# Tuning a minibinder against a bacterial AIG2-like protein

A loop tyrosine offers its broad aromatic ring to the binder at this site on a bacterial gamma-glutamylcyclotransferase AIG2-like domain-containing protein. The site also includes a patch of glutamates mixed with more aromatic rings, and a largely nonpolar stretch of helix. The partner is an 82-residue helical minibinder.

Target sequence: MQHYLFVYGTLRQNANHPMHQLLAEHSCFGAMARYQARLYQVDYYPGAVPSNNSADQVVGELYQLIQPELLLPALDNYEECSPQFAQPHEYRREQQSVMLENGNSVVAWVYVYNRSTKGLTLIQSGDFLADKIAQ

Starting binder: MSEEEKRRERERRLAAIARRHGVEDPDEVVREALARRRSGDPTRALSVKDMEAVIAFMERRGVPIVLTEEERRLYIAVALNP

In silico complex, binder last:
Amino acid sequence: MQHYLFVYGTLRQNANHPMHQLLAEHSCFGAMARYQARLYQVDYYPGAVPSNNSADQVVGELYQLIQPELLLPALDNYEECSPQFAQPHEYRREQQSVMLENGNSVVAWVYVYNRSTKGLTLIQSGDFLADKIAQ
Amino acid sequence: MSEEEKRRERERRLAAIARRHGVEDPDEVVREALARRRSGDPTRALSVKDMEAVIAFMERRGVPIVLTEEERRLYIAVALNP
Repeated sequence: MQHYLFVYGTLRQNANHPMHQLLAEHSCFGAMARYQARLYQVDYYPGAVPSNNSADQVVGELYQLIQPELLLPALDNYEECSPQFAQPHEYRREQQSVMLENGNSVVAWVYVYNRSTKGLTLIQSGDFLADKIAQ
Repeated sequence: MSEEEKRRERERRLAAIARRHGVEDPDEVVREALARRRSGDPTRALSVKDMEAVIAFMERRGVPIVLTEEERRLYIAVALNP
């Protein structure tokens, strides 16, 4: 069984977060992908919530996992959805369908935002890194 | 290490990062940043997101933080053993 992970926030390659190093060490970059969801600014990091509206698209990166048994528990800790964190967890890790540029769908793990989005700013572009471009 | 001991050690590490960047009262800055964090759990050792929030707090106040390789590995170590 092949495991994939879709990342759309601080774990993306160009976000320069230290945790991307752990991801890169245990996976291979597969492709850019899109996830039908709404993207919100939670804090310095975003959260995606699935949407039934095909106009809602989140830009992200799809990784093929090499050592999911090492990587996923550590990422669950980073996303604060492992058992030691109080419920409700801020994120939940779910299998979700994501779309590649060639039109093919891939089932991937996604850290879906698991709390209320009331009062959070919608990231209209759906691209966390596009909204952080400021020089 | 207990949760309390881990929390204190991680706070000391953050203060060291602040000090290396010329922050005059590193322990105070770390404490202030953590006091402002809405999603933290003060009964637990600092999570990676707690530590990142402290870094973000300093950056928002005009201190450009550049982590050493050892400091970046600390984040990974915390994720592996929260």

All structures and binding effects here are computed predictions, so experiments might tell a different story.

Binder helix 3 lays E52, A53 and A56 against that tyrosine, target Y44, while binder K49 reaches among target Y45, Y78, E79 and E80. Helix 4 covers target P18, M19, Q21 and L22. Each mutant is made from, and compared with, the working design, meaning the best binder so far.

## I76L

If I76L is introduced into the binder, binding is predicted to weaken. In helix 4, I76 rests against target Q21 and L22, whereas leucine touches M19 instead. The two side chains are equally large but branch at different carbons, so shape probably matters here. A new hydrogen bond from binder R37 to target Y45 does not make up the difference, and isoleucine stays.

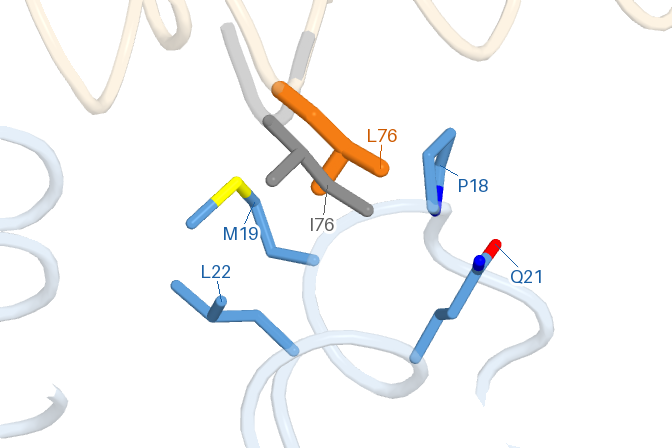
I76L beside target P18, M19, Q21 and L22, with the old side chain in gray, the new one in orange and target residues in blue. Here and below, any dashes link polar atoms that lie close in one sampled model; the discussion ignores those that don't recur across predictions.

## R37N

The binder bearing R37N is expected to stick to the target far less well than the working design. From helix 2, R37 forms a salt bridge with target E80. With asparagine, the binder cannot be placed reliably, so there are no new contacts to interpret. A short, neutral amide plausibly lacks the reach and charge that this acidic surface favors. Arginine is retained.

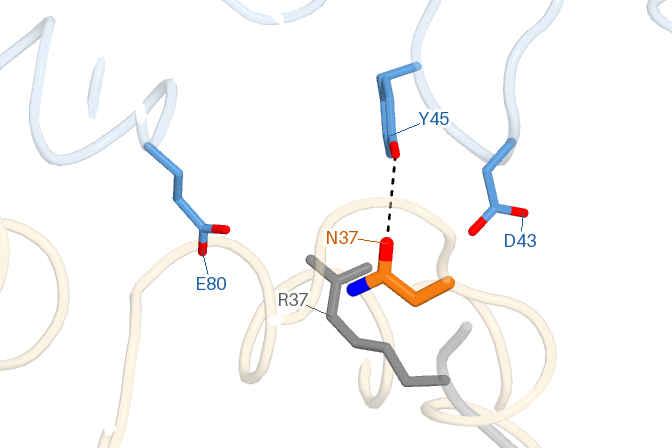
R37N with target D43, Y45 and E80.

## S47Y

S47Y weakens predicted binding. S47, in a binder loop, hydrogen-bonds to target E80, while tyrosine finds no lasting partner, and binder R44 also leaves target Q84. Both side chains carry a hydroxyl, but tyrosine holds it beyond a rigid ring, probably too far out to make the same bond. The substitution is dropped.

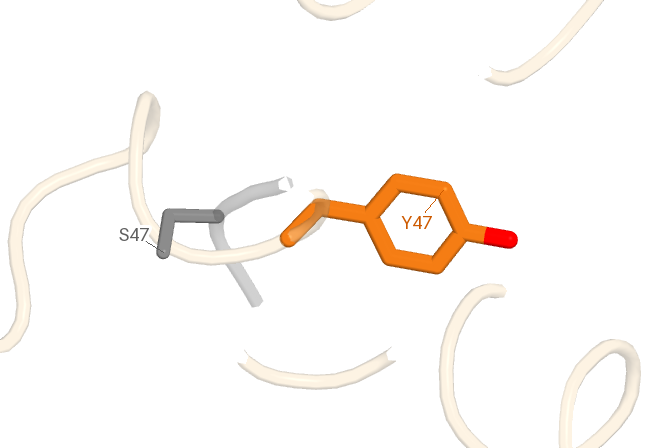
S47Y, with the old binder laid onto the new pose and no target residue near enough to draw.

## A79H

The A79H mutant's affinity is estimated to be lower than that of the working design. In helix 4, A79 sits against target M19 and makes a backbone hydrogen bond to target N77. Histidine keeps the M19 contact but loses that bond. The binder shifts, and among other rearrangements its K49 loses a backbone hydrogen bond to target Y44. The ring seems too bulky for so close an approach, and alanine remains.

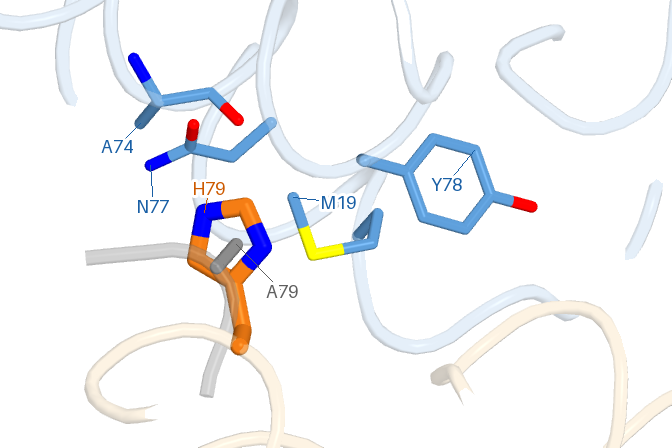
A79H among target M19, A74, N77 and Y78.

## P82Y

In comparison to the working design, the binder carrying P82Y shows a computed loss of affinity. P82, the binder's last residue, leans on target N77. Tyrosine does too, and extends to target Q84 and F85, but binder K49 parts from target Y78. Extra contact at the edge may come at the expense of the central fit. Proline is kept.

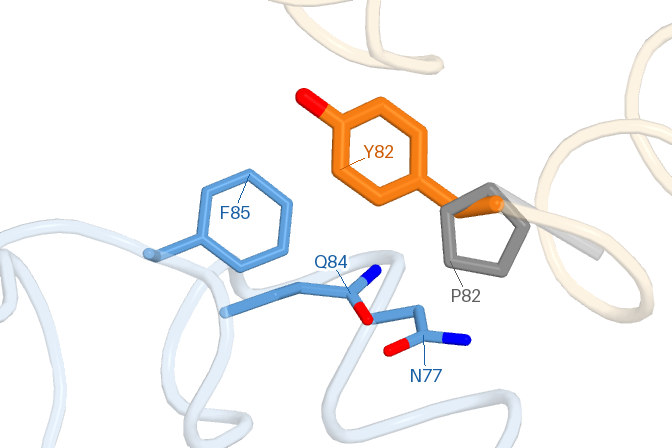
P82Y near target N77, Q84 and F85.

## E69N

Versus the working design, the E69N mutant is predicted to be about as good a binder. E69 in helix 4 hydrogen-bonds to target Q21, and the shorter asparagine makes no stable contact. Meanwhile, binder R37 gains a hydrogen bond to target Y45. Either the bond to Q21 is worth little or the new one offsets it. With no clear gain, E69 stays.

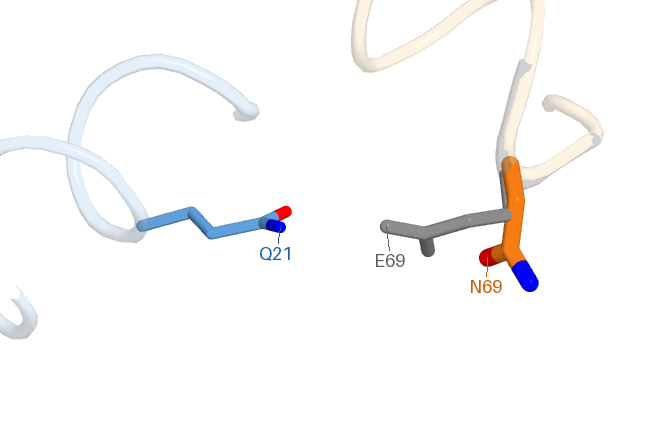
E69N and target Q21.

## M51L and E52Q

If M51L and E52Q are introduced together, binding is expected to weaken. Both lie in helix 3, where neither residue at position 51 engages the target. Q52 still lies against target H17 and Y44 but lacks glutamate's hydrogen bond to H17. Elsewhere, binder K49 loses its backbone bond to target Y44, while binder R38 picks up target V42 and R115. The lost bonds may matter, but so may an internal effect of M51L. Neither substitution is carried forward.

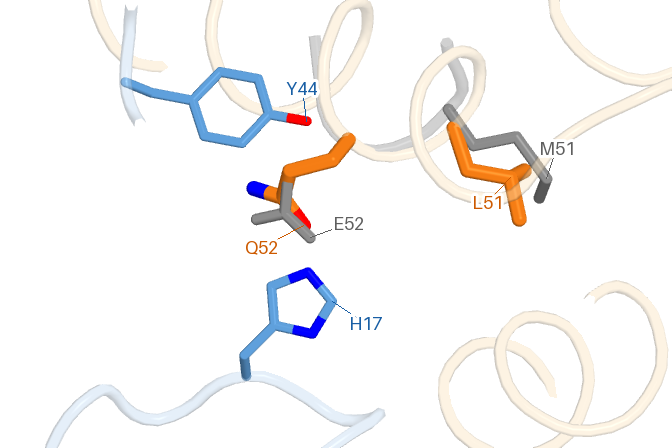
E52Q and M51L with target H17 and Y44.

## R44E and P82Q

The binder bearing R44E and P82Q is modelled to stick about as well as the working design. These loop positions give up their contacts with target Q84 and N77, respectively, and binder K49 loses part of its fit. In exchange, binder R60 forms a salt bridge with target D43, and binder L67 and L80 meet target P18 and L70. Gains and losses may roughly cancel. The pair is not adopted.

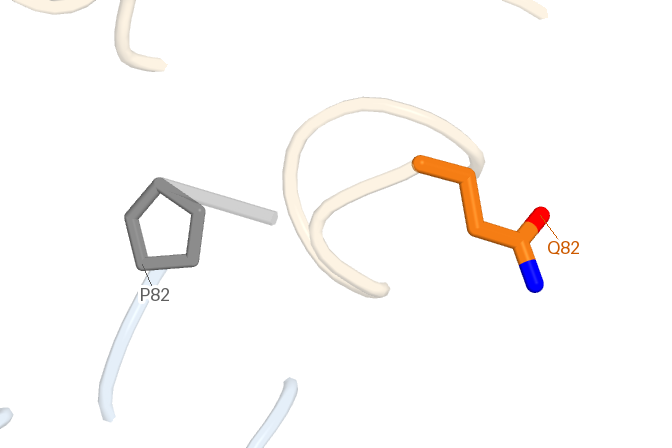
P82Q, with the old binder superimposed on the new pose and no target residue close enough to show.

## K49M and A79E

Together, K49M and A79E greatly weaken predicted binding. K49 in helix 3 normally runs alongside target Y45, Y78 and E80, makes a salt bridge with E79 and forms a backbone hydrogen bond to Y44. Methionine keeps a long chain but removes the charge, while glutamate at 79 adds bulk and charge where alanine meets target M19. No trustworthy complex emerges, and this mutant cannot separate the two effects. Both are discarded.

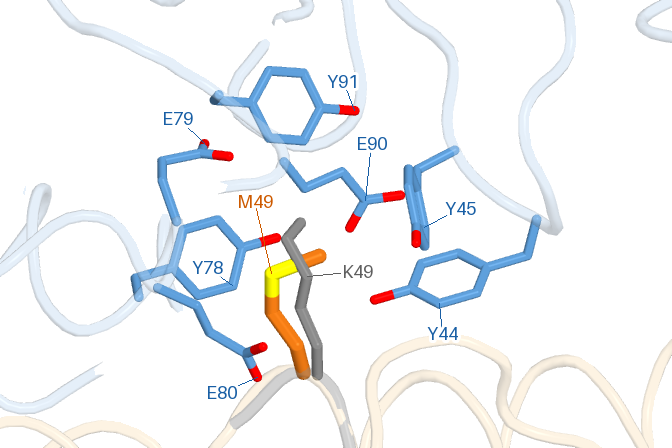
K49M amid target Y44, Y45, Y78, E79, E80, E90 and Y91.

## K49N

The K49N mutant's affinity is estimated to be far lower than that of the working design. Here, replacing the lysine alone is enough to leave the binding arrangement uncertain. Lysine likely suits this pocket because its hydrocarbon stem can lie along the target's tyrosines while its positive tip pairs with target E79. Asparagine supplies neither length nor charge, and K49 stays.

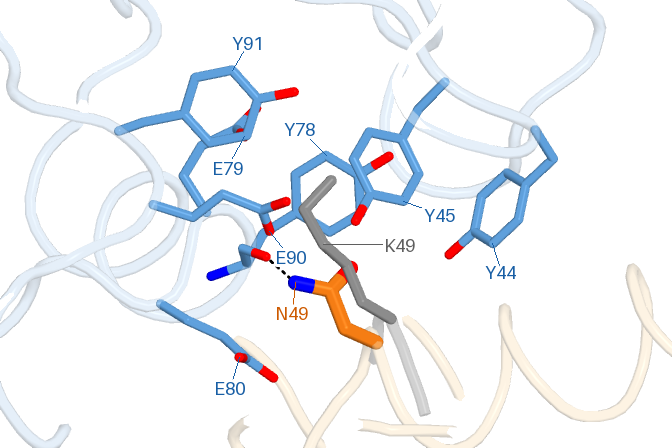
K49N amid target Y44, Y45, Y78, E79, E80, E90 and Y91.

## V48L

Compared with the working design, the binder carrying V48L shows a predicted loss of affinity. V48 in helix 3 touches target Y78, and the longer leucine also reaches M19. However, the salt bridge from binder R37 to target E80 breaks, and binder R44 and K49 separate from target Q84 and Y78. The extra carbon may push its neighbors out of position. Valine is retained.

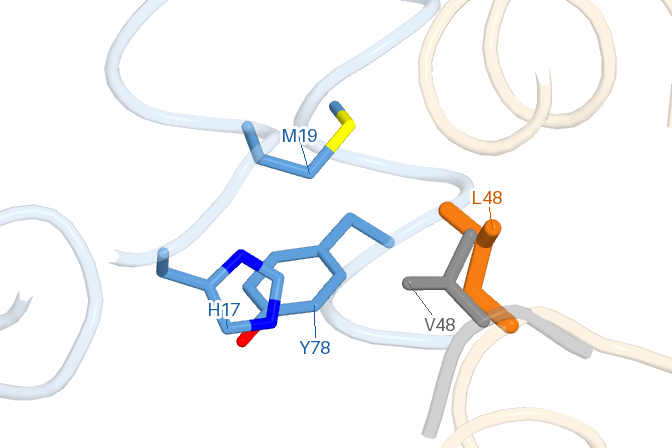
V48L beside target H17, M19 and Y78.

## R72W

Versus the working design, the R72W mutant is expected to be much the weaker binder. R72 in helix 4 covers target P18 and hydrogen-bonds to the backbone of target N16. Tryptophan preserves only the P18 contact, and binder I76 loses touch with target Q21. A flexible hydrogen-bond donor appears to fit better than a stiff ring, although the contacts only partly explain so large a drop. R72 remains.

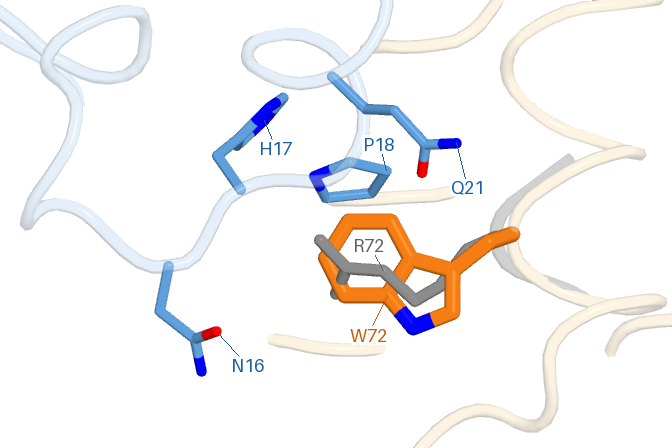
R72W with target N16, H17, P18 and Q21.

## S47T

If S47T is introduced, binding is predicted to improve. Threonine keeps this loop's hydrogen bond to target E80 and also nestles against E80 and F85. Nearby, binder R44 moves from target Q84 to F85, binder K49 reaches target Y91, and binder R37 hydrogen-bonds to target Y45.

Unlike tyrosine, threonine holds its hydroxyl as close to the backbone as serine does. Its extra methyl group probably adds packing without sacrificing the polar bond. S47T enters the working design.

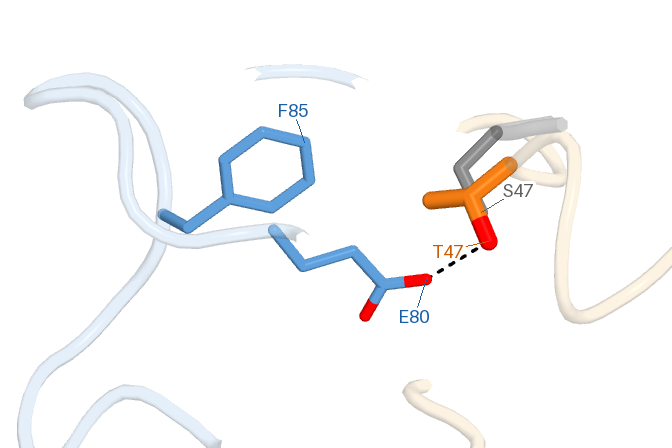
S47T beside target E80 and F85.

## I76L on the T47 background

The binder bearing I76L is computed to stick less well than the updated working design. Leucine again trades target Q21 and L22 for M19, and this time binder Y75 also loses target H17. Seeing the same exchange in two backgrounds supports the idea that isoleucine's shape fits this patch. I76 is kept.

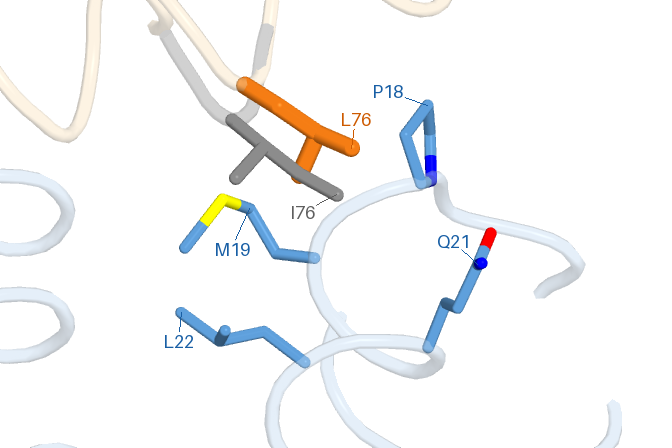
I76L with target P18, M19, Q21 and L22.

## E52M and L74F

E52M and L74F together strengthen predicted binding. In the current working design, E52 lies against target H17 and Y44 without its original hydrogen bond. Methionine keeps those neighbors and adds target P18, and its flexible, nonpolar chain may suit these rings better than a charge does.

Position 74 in helix 4 has no persistent target contact as either leucine or phenylalanine. Yet along that helix, E69 and R72 gain hydrogen bonds to target Q21, and R73 gains a salt bridge with target E25. Some contacts lapse, including the bridge from binder R37 to target E80. F74 could be adjusting how its helix sits, so neither substitution can take sole credit. Both are carried forward.

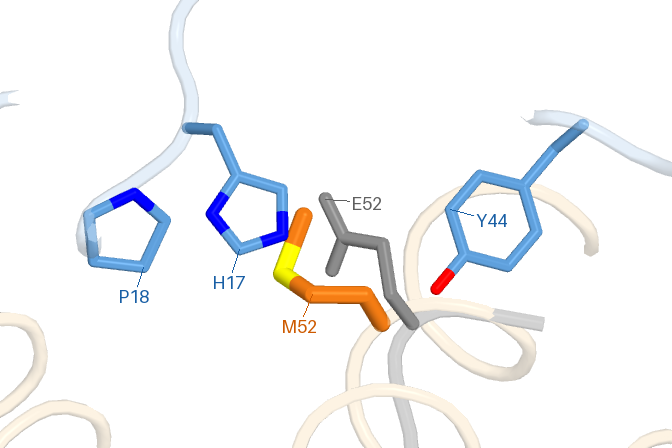
E52M among target H17, P18 and Y44.

## A56V

The A56V mutant's affinity is estimated to be higher than that of the working design. At this helix 3 position, both alanine and valine touch target Y44. Valine probably covers the ring more fully, though it gains no new partner that would account for the result. Binder K49 and M52 even lose touch with target Y91 and P18, respectively. A56V joins the working design.

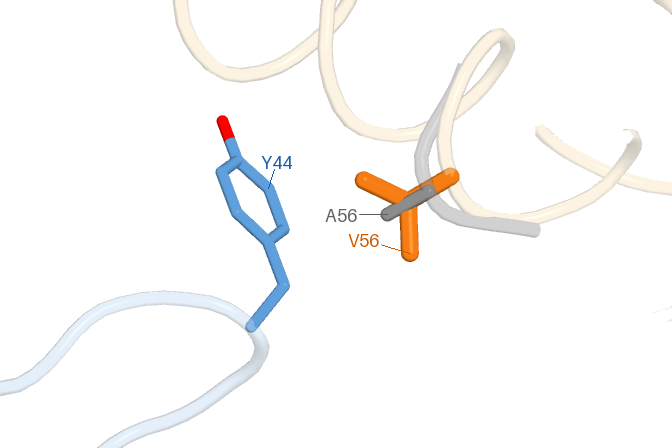
A56V next to target Y44.

## E11L

In comparison to the working design, the binder carrying E11L shows essentially no change in modelled affinity. Position 11 is in helix 1, and neither glutamate nor leucine holds a contact with the target. Removing a charge there presumably does little to the interface, and E11 stays.

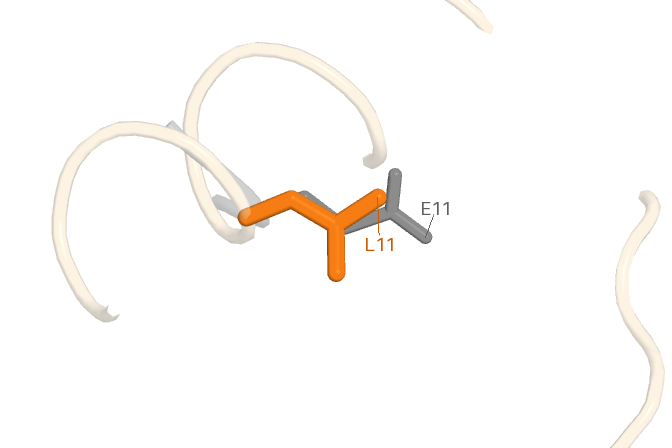
E11L, with no target residue within drawing distance.

## The resulting design

The best design overall combines S47T, E52M, A56V and L74F. It is predicted to bind far better than the starting binder, and its interface is modelled with confidence.

Final binder: MSEEEKRRERERRLAAIARRHGVEDPDEVVREALARRRSGDPTRALTVKDMMAVIVFMERRGVPIVLTEEERRFYIAVALNP

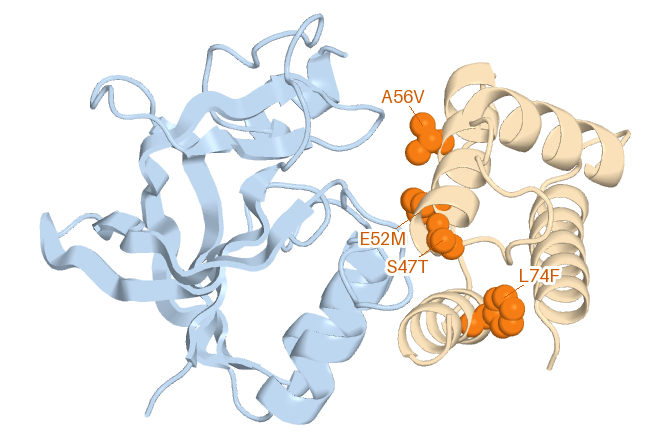
The whole final complex, with the target in pale blue, the binder in pale orange and side chains that differ from the start as orange spheres.

## What this target wants from a binder

The predictions favor long, positive side chains facing the target's acidic residues. Binder K49 pairs with target E79 among the tyrosines, and binder R37 ends up paired with target D43. On helix 4, they favor arginine at 72, which covers target P18 and, in the final design, hydrogen-bonds to target Q21.

Around these anchors, closely fitted packing fares best. Threonine at 47 combines a hydrogen bond to target E80 with contact to F85. Binder M52, A53 and V56 give target Y44 a nonpolar surface, although M52 is tested only alongside F74. Valine at 48 suits target Y78, isoleucine at 76 suits target Q21 and L22, and a small alanine at 79 suits target M19 and N77.

The predictions argue against short, neutral asparagine at 37 or 49, aromatic rings at 47, 72, 79 or 82, and leucine at 48 or 76. Touching more of the target is not enough by itself: the favored interface substitutions keep a side chain's existing partners and add a little nonpolar surface.